Biochemist: The target is a DUF433 domain-containing protein from Chloroflexota.

Target sequence: MPELKEARALYSTWREQLRSGPVILQEEDEEPWGVILPYRQFRQMQEAPTSHPYITRVPGRRGGRAVIRGTGITVALIARLYKAGDTIDEILESYPHLQPSWIYDAIGYYLDHRDEIEREIQENRLEALSERHHFTVDERGFVHFLASDELD

Starting binder: MSLEGYKILKSKFQPDIAFLVKANPEKATLDVYQVRDGKPIYMFELSVWLDKNGDPDFDVKLSKKSKVKEIAADDLQHLIEIGADQIDRANQ

Folding the sequences together gives this model.
Amino acid sequence: MPELKEARALYSTWREQLRSGPVILQEEDEEPWGVILPYRQFRQMQEAPTSHPYITRVPGRRGGRAVIRGTGITVALIARLYKAGDTIDEILESYPHLQPSWIYDAIGYYLDHRDEIEREIQENRLEALSERHHFTVDERGFVHFLASDELD
Amino acid sequence: MSLEGYKILKSKFQPDIAFLVKANPEKATLDVYQVRDGKPIYMFELSVWLDKNGDPDFDVKLSKKSKVKEIAADDLQHLIEIGADQIDRANQ
């Protein structure tokens, strides 16, 4: 059947074209309306992107909280340092594998999502772990390790 | 964390203090020193790991060498995050 033969030939051509990138579906003089991707590339795009290009969410990493892409460094961590007055260079001293643009993007995410990130900061404060770790936190915010931790 | 086996981290919450952090390359632990006026004084050994949700957890081990035992909670939390980052990078 001619239609089936043409469809099979077109499919073979798309597989060859996909080796050099996505196939854009577009009619003459119109905006693109679709794209054909290799399945593996489509699956890689299924991570949970955000409106910020360097900020993503990965299941099983930091409880799914917003992180800098390719790292476990949360936006909440960057926000805490920013609020404490750290410069970009000071953050890079602690995390030299980061790029400045990623840090700025994390700060931008924080400023666009303050309620989310402030909640994360509060929920992950050290006091939430004190029951398991044999310490108290005093009214000045200082950690005191219990006497059993002072043995030898 | 540095492959040189140490890192200096300014306190975010006590401006005249820094921490010298020496990684133990075979143990995934950190020896932590308080630094004031360029003089390091031993604090404790910090162990860090990731739990089932990928969240950092930790343990602090004091010894007779521990001369300074007090630390701001926000500074300890930042030290834990440094350890967690080292684990993430080692697992890549």

Structural biologist: Every structure and outcome here is a computed prediction, untested by experiment.

Biochemist: How does I71W/H78N compare with the starting template? Binder Ile71, in a loop, packs against the target's Val143 and pairs with its backbone. Helical His78 touches target Leu81 and hydrogen-bonds to Tyr95.

Structural biologist: It probably matches the template, which stays. Trp71 keeps the backbone bond but leans on target Phe145, while Asn78 bonds to target Arg80 instead. Both seem to trade contacts evenly.

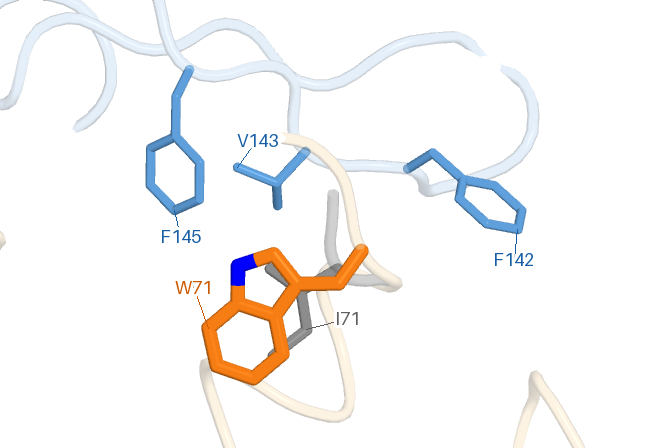
I71W near target Phe142, Val143 and Phe145, with the old side chain gray, the new one orange and target residues blue. Only one of the repeated predictions is pictured each time, with dashes for its possible hydrogen bonds; the text counts only contacts that most of the models share.

Biochemist: Is L76M/A84K at least as good as the template? In the binder's helix, Leu76 rests on target Leu126, Val143 and Phe145, and Ala84 grazes target Arg62.

Structural biologist: No, it is predicted to fall short. Met76 loses Val143, Lys84 finds no stable partner, and binder Asn53 and Gly54 lose backbone pairing with the target's Arg62 loop. Poorer hydrophobic fit or repulsion from that arginine could be responsible.

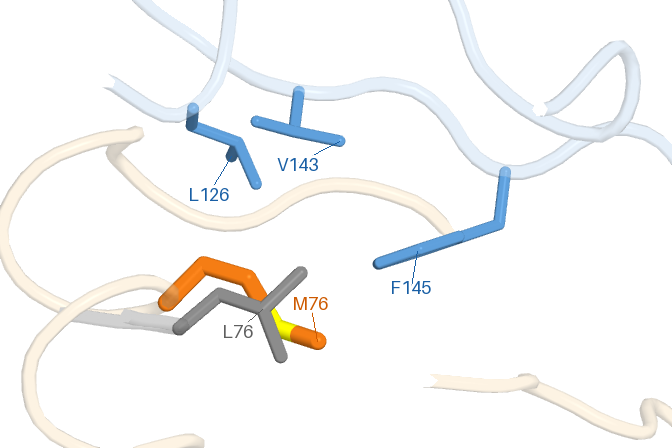
L76M beside target Leu126, Val143 and Phe145.

Biochemist: Does L76Y/A84L, at the same positions, leave predicted affinity intact?

Structural biologist: Yes, predicted affinity is intact. Tyr76 reaches all three hydrophobic partners, and Leu84 only brushes target Arg62. The same backbone pairing disappears, though new contacts, including a salt bridge from binder Glu81 to Arg62, may compensate.

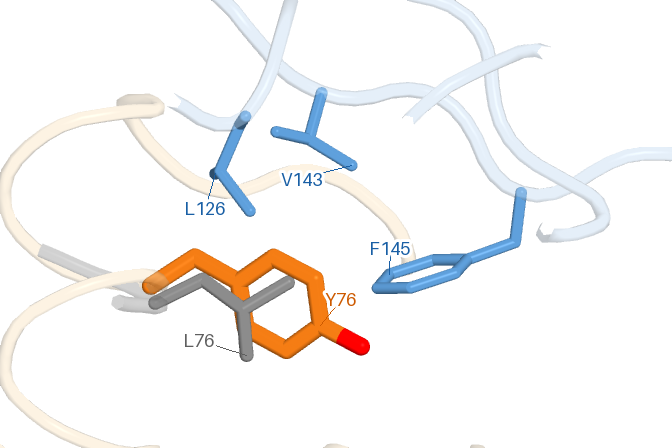
L76Y beside target Leu126, Val143 and Phe145.

Biochemist: Is Q14R/L76F predicted to bind more weakly or more strongly? Besides Leu76, it replaces binder Gln14, a loop residue lying against target Phe142.

Structural biologist: Probably neither. Arg14 still lies on Phe142, and Phe76 keeps all of leucine's partners. That hydrophobic patch apparently has room for a ring, without any clear reward.

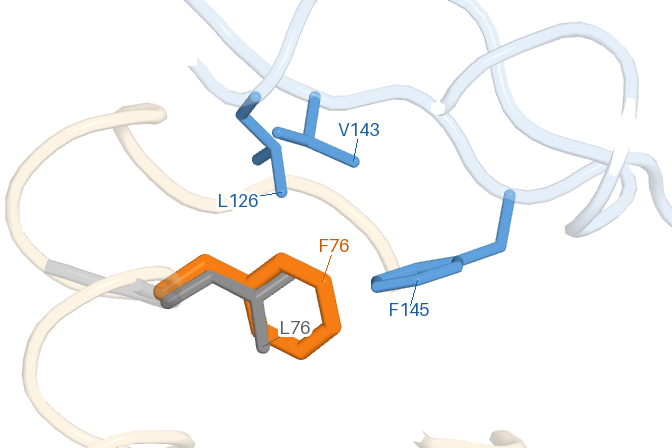
L76F with target Leu126, Val143 and Phe145.

Biochemist: Would F13L/E81Y hurt the binder's modelled grip? Its loop residue Phe13 has no consistent contact, and its helical Glu81 leans on target Leu77.

Structural biologist: No, binding is expected to hold steady. Leu13 reaches target Phe142 and Tyr81 stays on Leu77, suggesting that this contact doesn't need glutamate's charge.

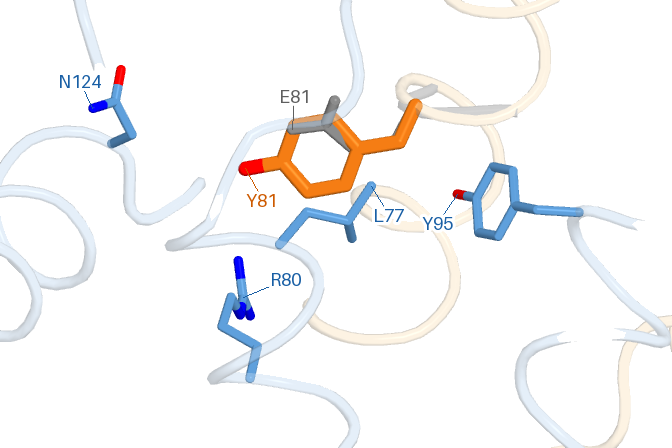
E81Y near target Leu77, Arg80, Tyr95 and Asn124.

Biochemist: Is predicted binding better after L62H/H78N? Binder Leu62 sits in a loop against target Phe145, and His78 meets target Leu81 and Tyr95.

Structural biologist: Better, yes, by prediction, so this becomes the template. His62 keeps Phe145, Asn78 hydrogen-bonds to target Arg80, and binder Lys12 gains a salt bridge to target Glu90. A neutral amide may suit the arginine, but H78N gave no gain alongside I71W, so neither swap earns sole credit.

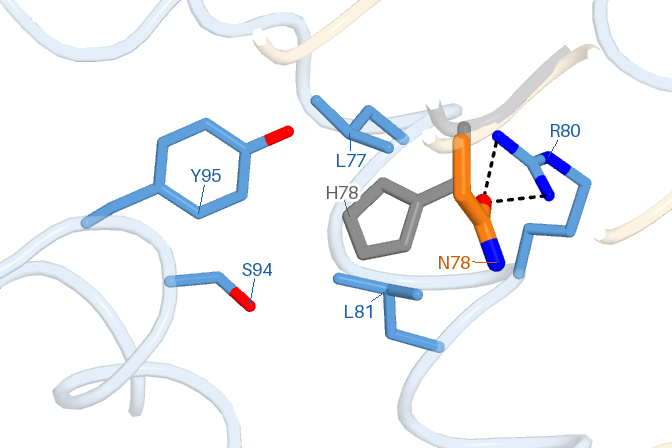
H78N among target Leu77, Arg80, Leu81, Ser94 and Tyr95.

Biochemist: How does L76S/A84R compare with the new template? Binder Leu76 still covers the hydrophobic patch, and Ala84 skims target Arg62.

Structural biologist: It probably underperforms by a wide margin. Neither new residue holds a contact, the binder shifts, and its Asp88 loses a salt bridge to target Arg62. Serine is likely too small and polar for the patch. However, both poorer mutants at 76 also put a positive charge at 84, so the causes remain entangled.

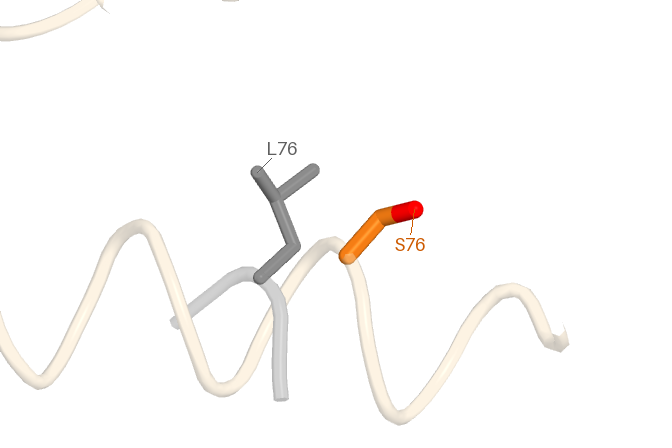
L76S with the old binder laid onto the new pose, and no target residue close enough to draw.

Biochemist: Does A72D/R89Y at least equal the template? Binder Ala72, just before the helix, sits on target Phe142, and helical Arg89 lies against target His97.

Structural biologist: No, it falls short in the prediction. Tyr89 keeps His97, but Asp72 makes only glancing contact with target Arg140 through Val143. A carboxylate may be a poor neighbour for Phe142's ring, though the tyrosine could contribute.

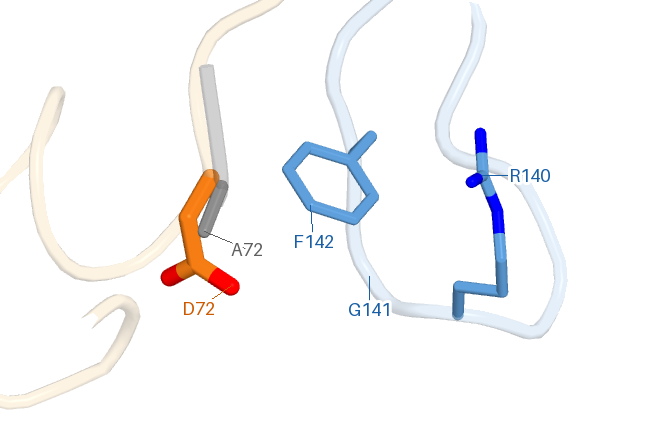
A72D beside target Arg140, Gly141 and Phe142.

Biochemist: Does computed affinity survive E81W/D85H? On the binder's helix, Glu81 touches target Leu77, while Asp85 rests on target Tyr95 and hydrogen-bonds to His97.

Structural biologist: No, predicted affinity drops sharply. Trp81 spreads over target Ala76, Leu77 and Asn124. His85 touches target Ile73, Leu77 and Tyr95 but loses the His97 bond, and binder Gly54 lets go of target Arg62. Since tyrosine was tolerated at 81, I suspect the loss of aspartate, although tryptophan's bulk may matter.

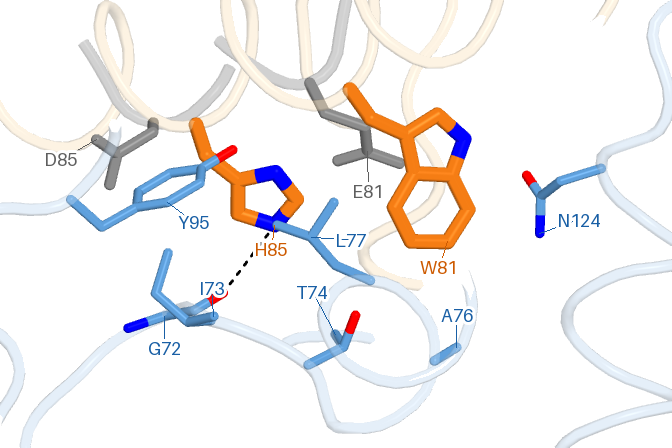
E81W/D85H with target Ile73, Ala76, Leu77, Tyr95 and Asn124.

Biochemist: Is Q77E/D85N expected to be weaker or stronger? Along with Asp85, it changes the binder's helical Gln77, which lies against target Arg80 and bonds to the backbone of Asn124.

Structural biologist: Much weaker, the prediction suggests. Glu77 gives up that bond for a salt bridge to target Arg80 and a backbone bond to Leu126, and Asn85 still bonds to target His97. These contacts don't explain the drop, but the missing charge at 85 might.

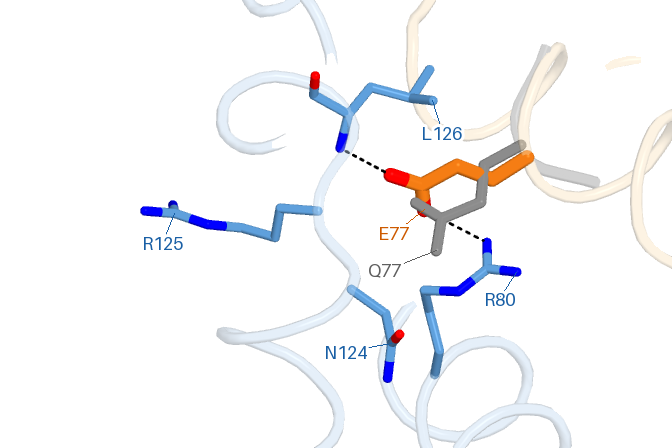
Q77E near target Arg80, Asn124, Arg125 and Leu126.

Biochemist: Would D55G/Q92P loosen the modelled grip? Binder Asp55, on a strand, touches target Arg62 and forms a salt bridge with Arg65. Terminal Gln92 bonds to the backbone of target Gly70.

Structural biologist: Yes, it should weaken binding, according to the prediction. Gly55 loses the bridge and Pro92 has no lasting contact. Binder Asn53, Gly54 and Asp88 also lose bonds to the target's Arg62 loop. Aspartate plausibly steadies that basic loop, though neither swap is isolated.

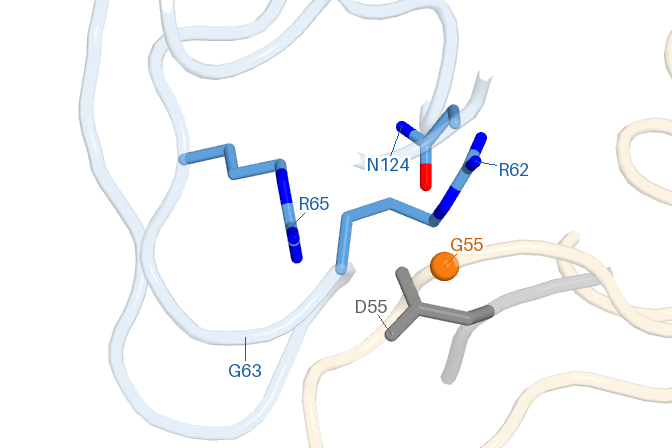
D55G near target Arg62, Gly63, Arg65 and Asn124.

Biochemist: Does L9Y/E70K improve predicted binding? Binder Leu9, on the first strand, grazes target Ser94. Glu70, in a loop, pairs with target Arg140 and touches Phe142.

Structural biologist: Not better; predicted binding is about unchanged. Tyr9 remains peripheral. Lys70 brings a like charge near Arg140 but lies along target Phe142 and His144, so the salt bridge looks dispensable.

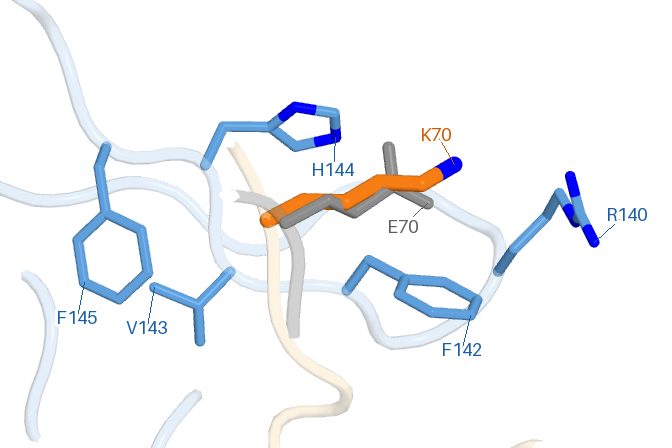
E70K with target Arg140, Phe142 and His144.

Biochemist: How does K7Y/D85S compare? Binder Lys7, on the first strand, bonds to the backbone of target Ser94, and Asp85 meets target Tyr95 and His97.

Structural biologist: It probably underperforms the template badly. Tyr7 loses contact, while Ser85 keeps both partners, hydrogen bond included. Histidine, asparagine and serine at 85 all accompany large drops, which points to aspartate's carboxylate, though each comes with another swap.

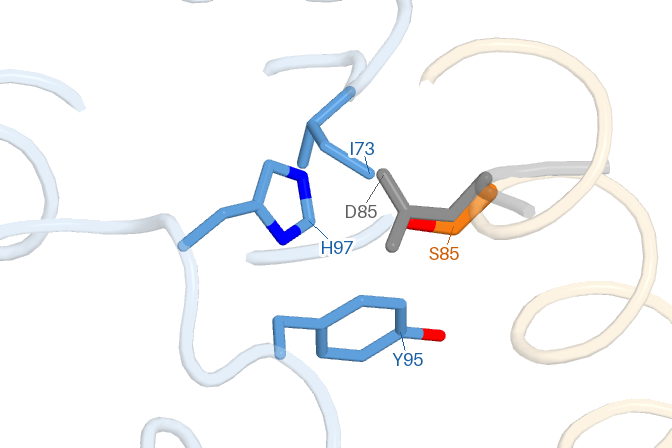
D85S beside target Ile73, Tyr95 and His97.

Biochemist: I need something no worse than the template. Does P15G/H62L clear that bar? Both are in binder loops, where Pro15 has no regular partner and His62 touches target Phe145.

Structural biologist: Yes, it is predicted to surpass it, and becomes the template. Gly15 makes no stable contact, and the restored Leu62 now meets target Glu150. Binder Lys12 moves toward target Ala84, and Lys7 loses its Ser94 bond, which evidently isn't essential. Glycine may let the loop relax, but the contacts offer no clear explanation.

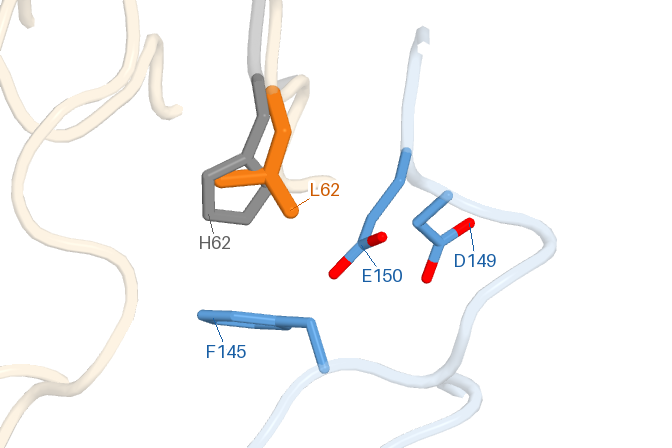
H62L near target Phe145, Asp149 and Glu150.

Biochemist: Does A73Q/R89W preserve predicted affinity? Early in the binder's helix, Ala73 touches target Leu126 and pairs with the backbone of Gly141. Arg89 lies on target His97.

Structural biologist: No, computed affinity falls steeply. Gln73 keeps its contacts and adds target Val137 and Glu127, and Trp89 stays on His97. Yet binder Asp55, Lys64 and Gln92 lose contacts elsewhere. Crowding at 73 is possible, as is a preference for arginine at 89, where both aromatic swaps accompany declines.

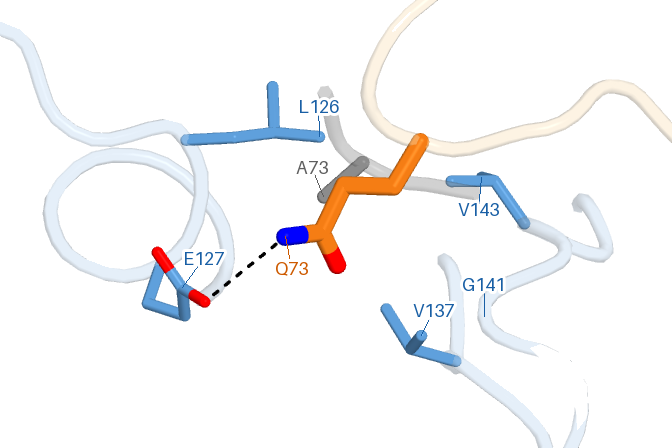
A73Q among target Leu126, Glu127, Val137, Gly141 and Val143.

Biochemist: Is D74Y/I82L expected to bind more weakly or more strongly? In the binder's helix, Asp74 hardly reaches target Arg80, and Ile82 sits against target Ser94 and Tyr95.

Structural biologist: Probably about equally, so the template stays. Tyr74 adds packing on target Arg80 and Ala84 without evident benefit. Leu82 keeps isoleucine's partners, as befits a similar hydrophobic side chain.

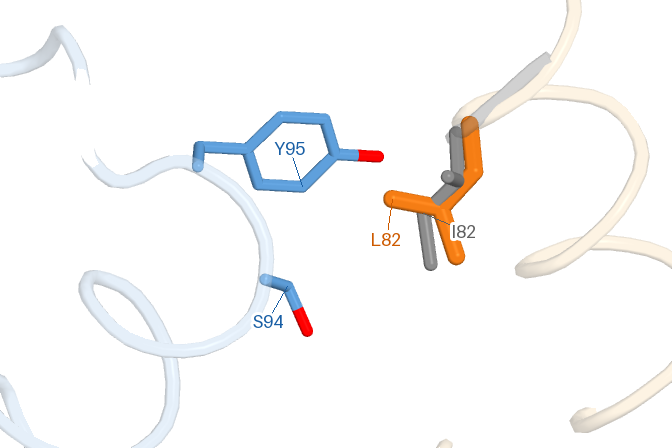
I82L against target Ser94 and Tyr95.

Biochemist: Would K69R/E70K hurt the modelled grip? In the binder's loop, Lys69 brushes target Val143 and Phe145, while Glu70 meets target Arg140 and Phe142.

Structural biologist: No, predicted binding holds steady. Arg69 stays marginal, and Lys70 keeps Phe142 despite facing Arg140's like charge. Perhaps water around this loop screens the repulsion.

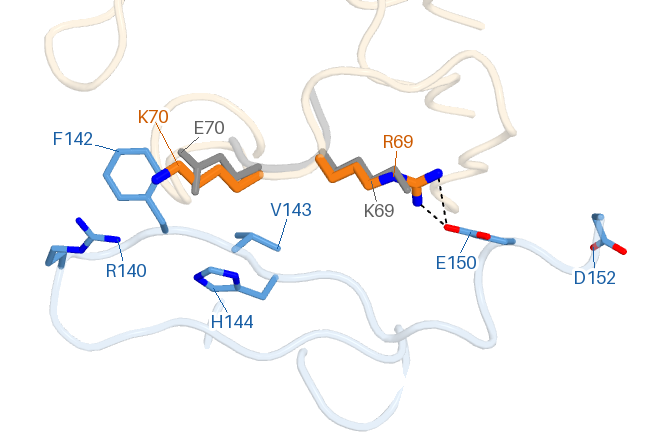
K69R/E70K near target Arg140, Phe142, Val143, His144, Glu150 and Asp152.

Biochemist: Which design is best overall?

Structural biologist: The template carrying P15G/H78N, with position 62 back to leucine. It is predicted to be far better than the start, with a confidently modelled interface.

Final binder: MSLEGYKILKSKFQGDIAFLVKANPEKATLDVYQVRDGKPIYMFELSVWLDKNGDPDFDVKLSKKSKVKEIAADDLQNLIEIGADQIDRANQ

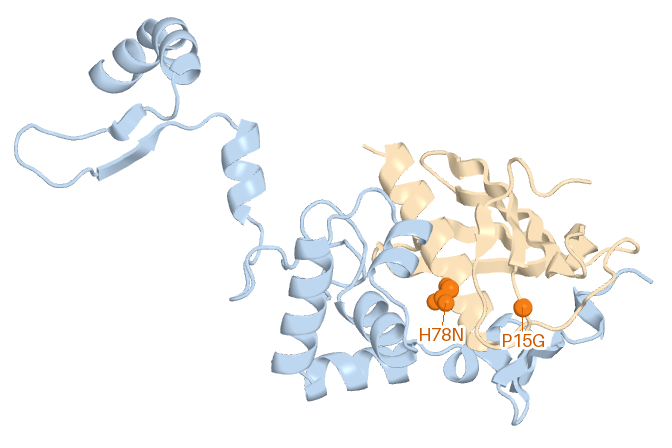
The final complex, with the target pale blue, the binder pale orange and side chains that differ from the start as orange spheres.

Biochemist: So what does this target want from a binder?

Structural biologist: The predictions favor hydrophobic cover for target Leu126, Val143 and Phe145. Leucine, phenylalanine or tyrosine serves at binder position 76, supported by Phe58 and Ile71. Binder Ile71 and Ala73 also pair with the target's backbone, and alanine looks safest at 72 and 73.

Along the binder's helix, they favor Asp85 facing target Tyr95 and His97, isoleucine or leucine at 82, and keeping Gln77 and Arg89. Binder Asp55 and Asp88 supply negative charge for target Arg65 and Arg62. The best design combines these with Asn78 bonded to target Arg80 and glycine at 15.

They argue against replacing Asp85, shrinking 76 to serine, placing positive charge at 84 or putting aromatics at 89, although each inference rests on paired swaps. Binder position 70 accepts either charge, and extra contacts alone don't reliably improve predicted binding.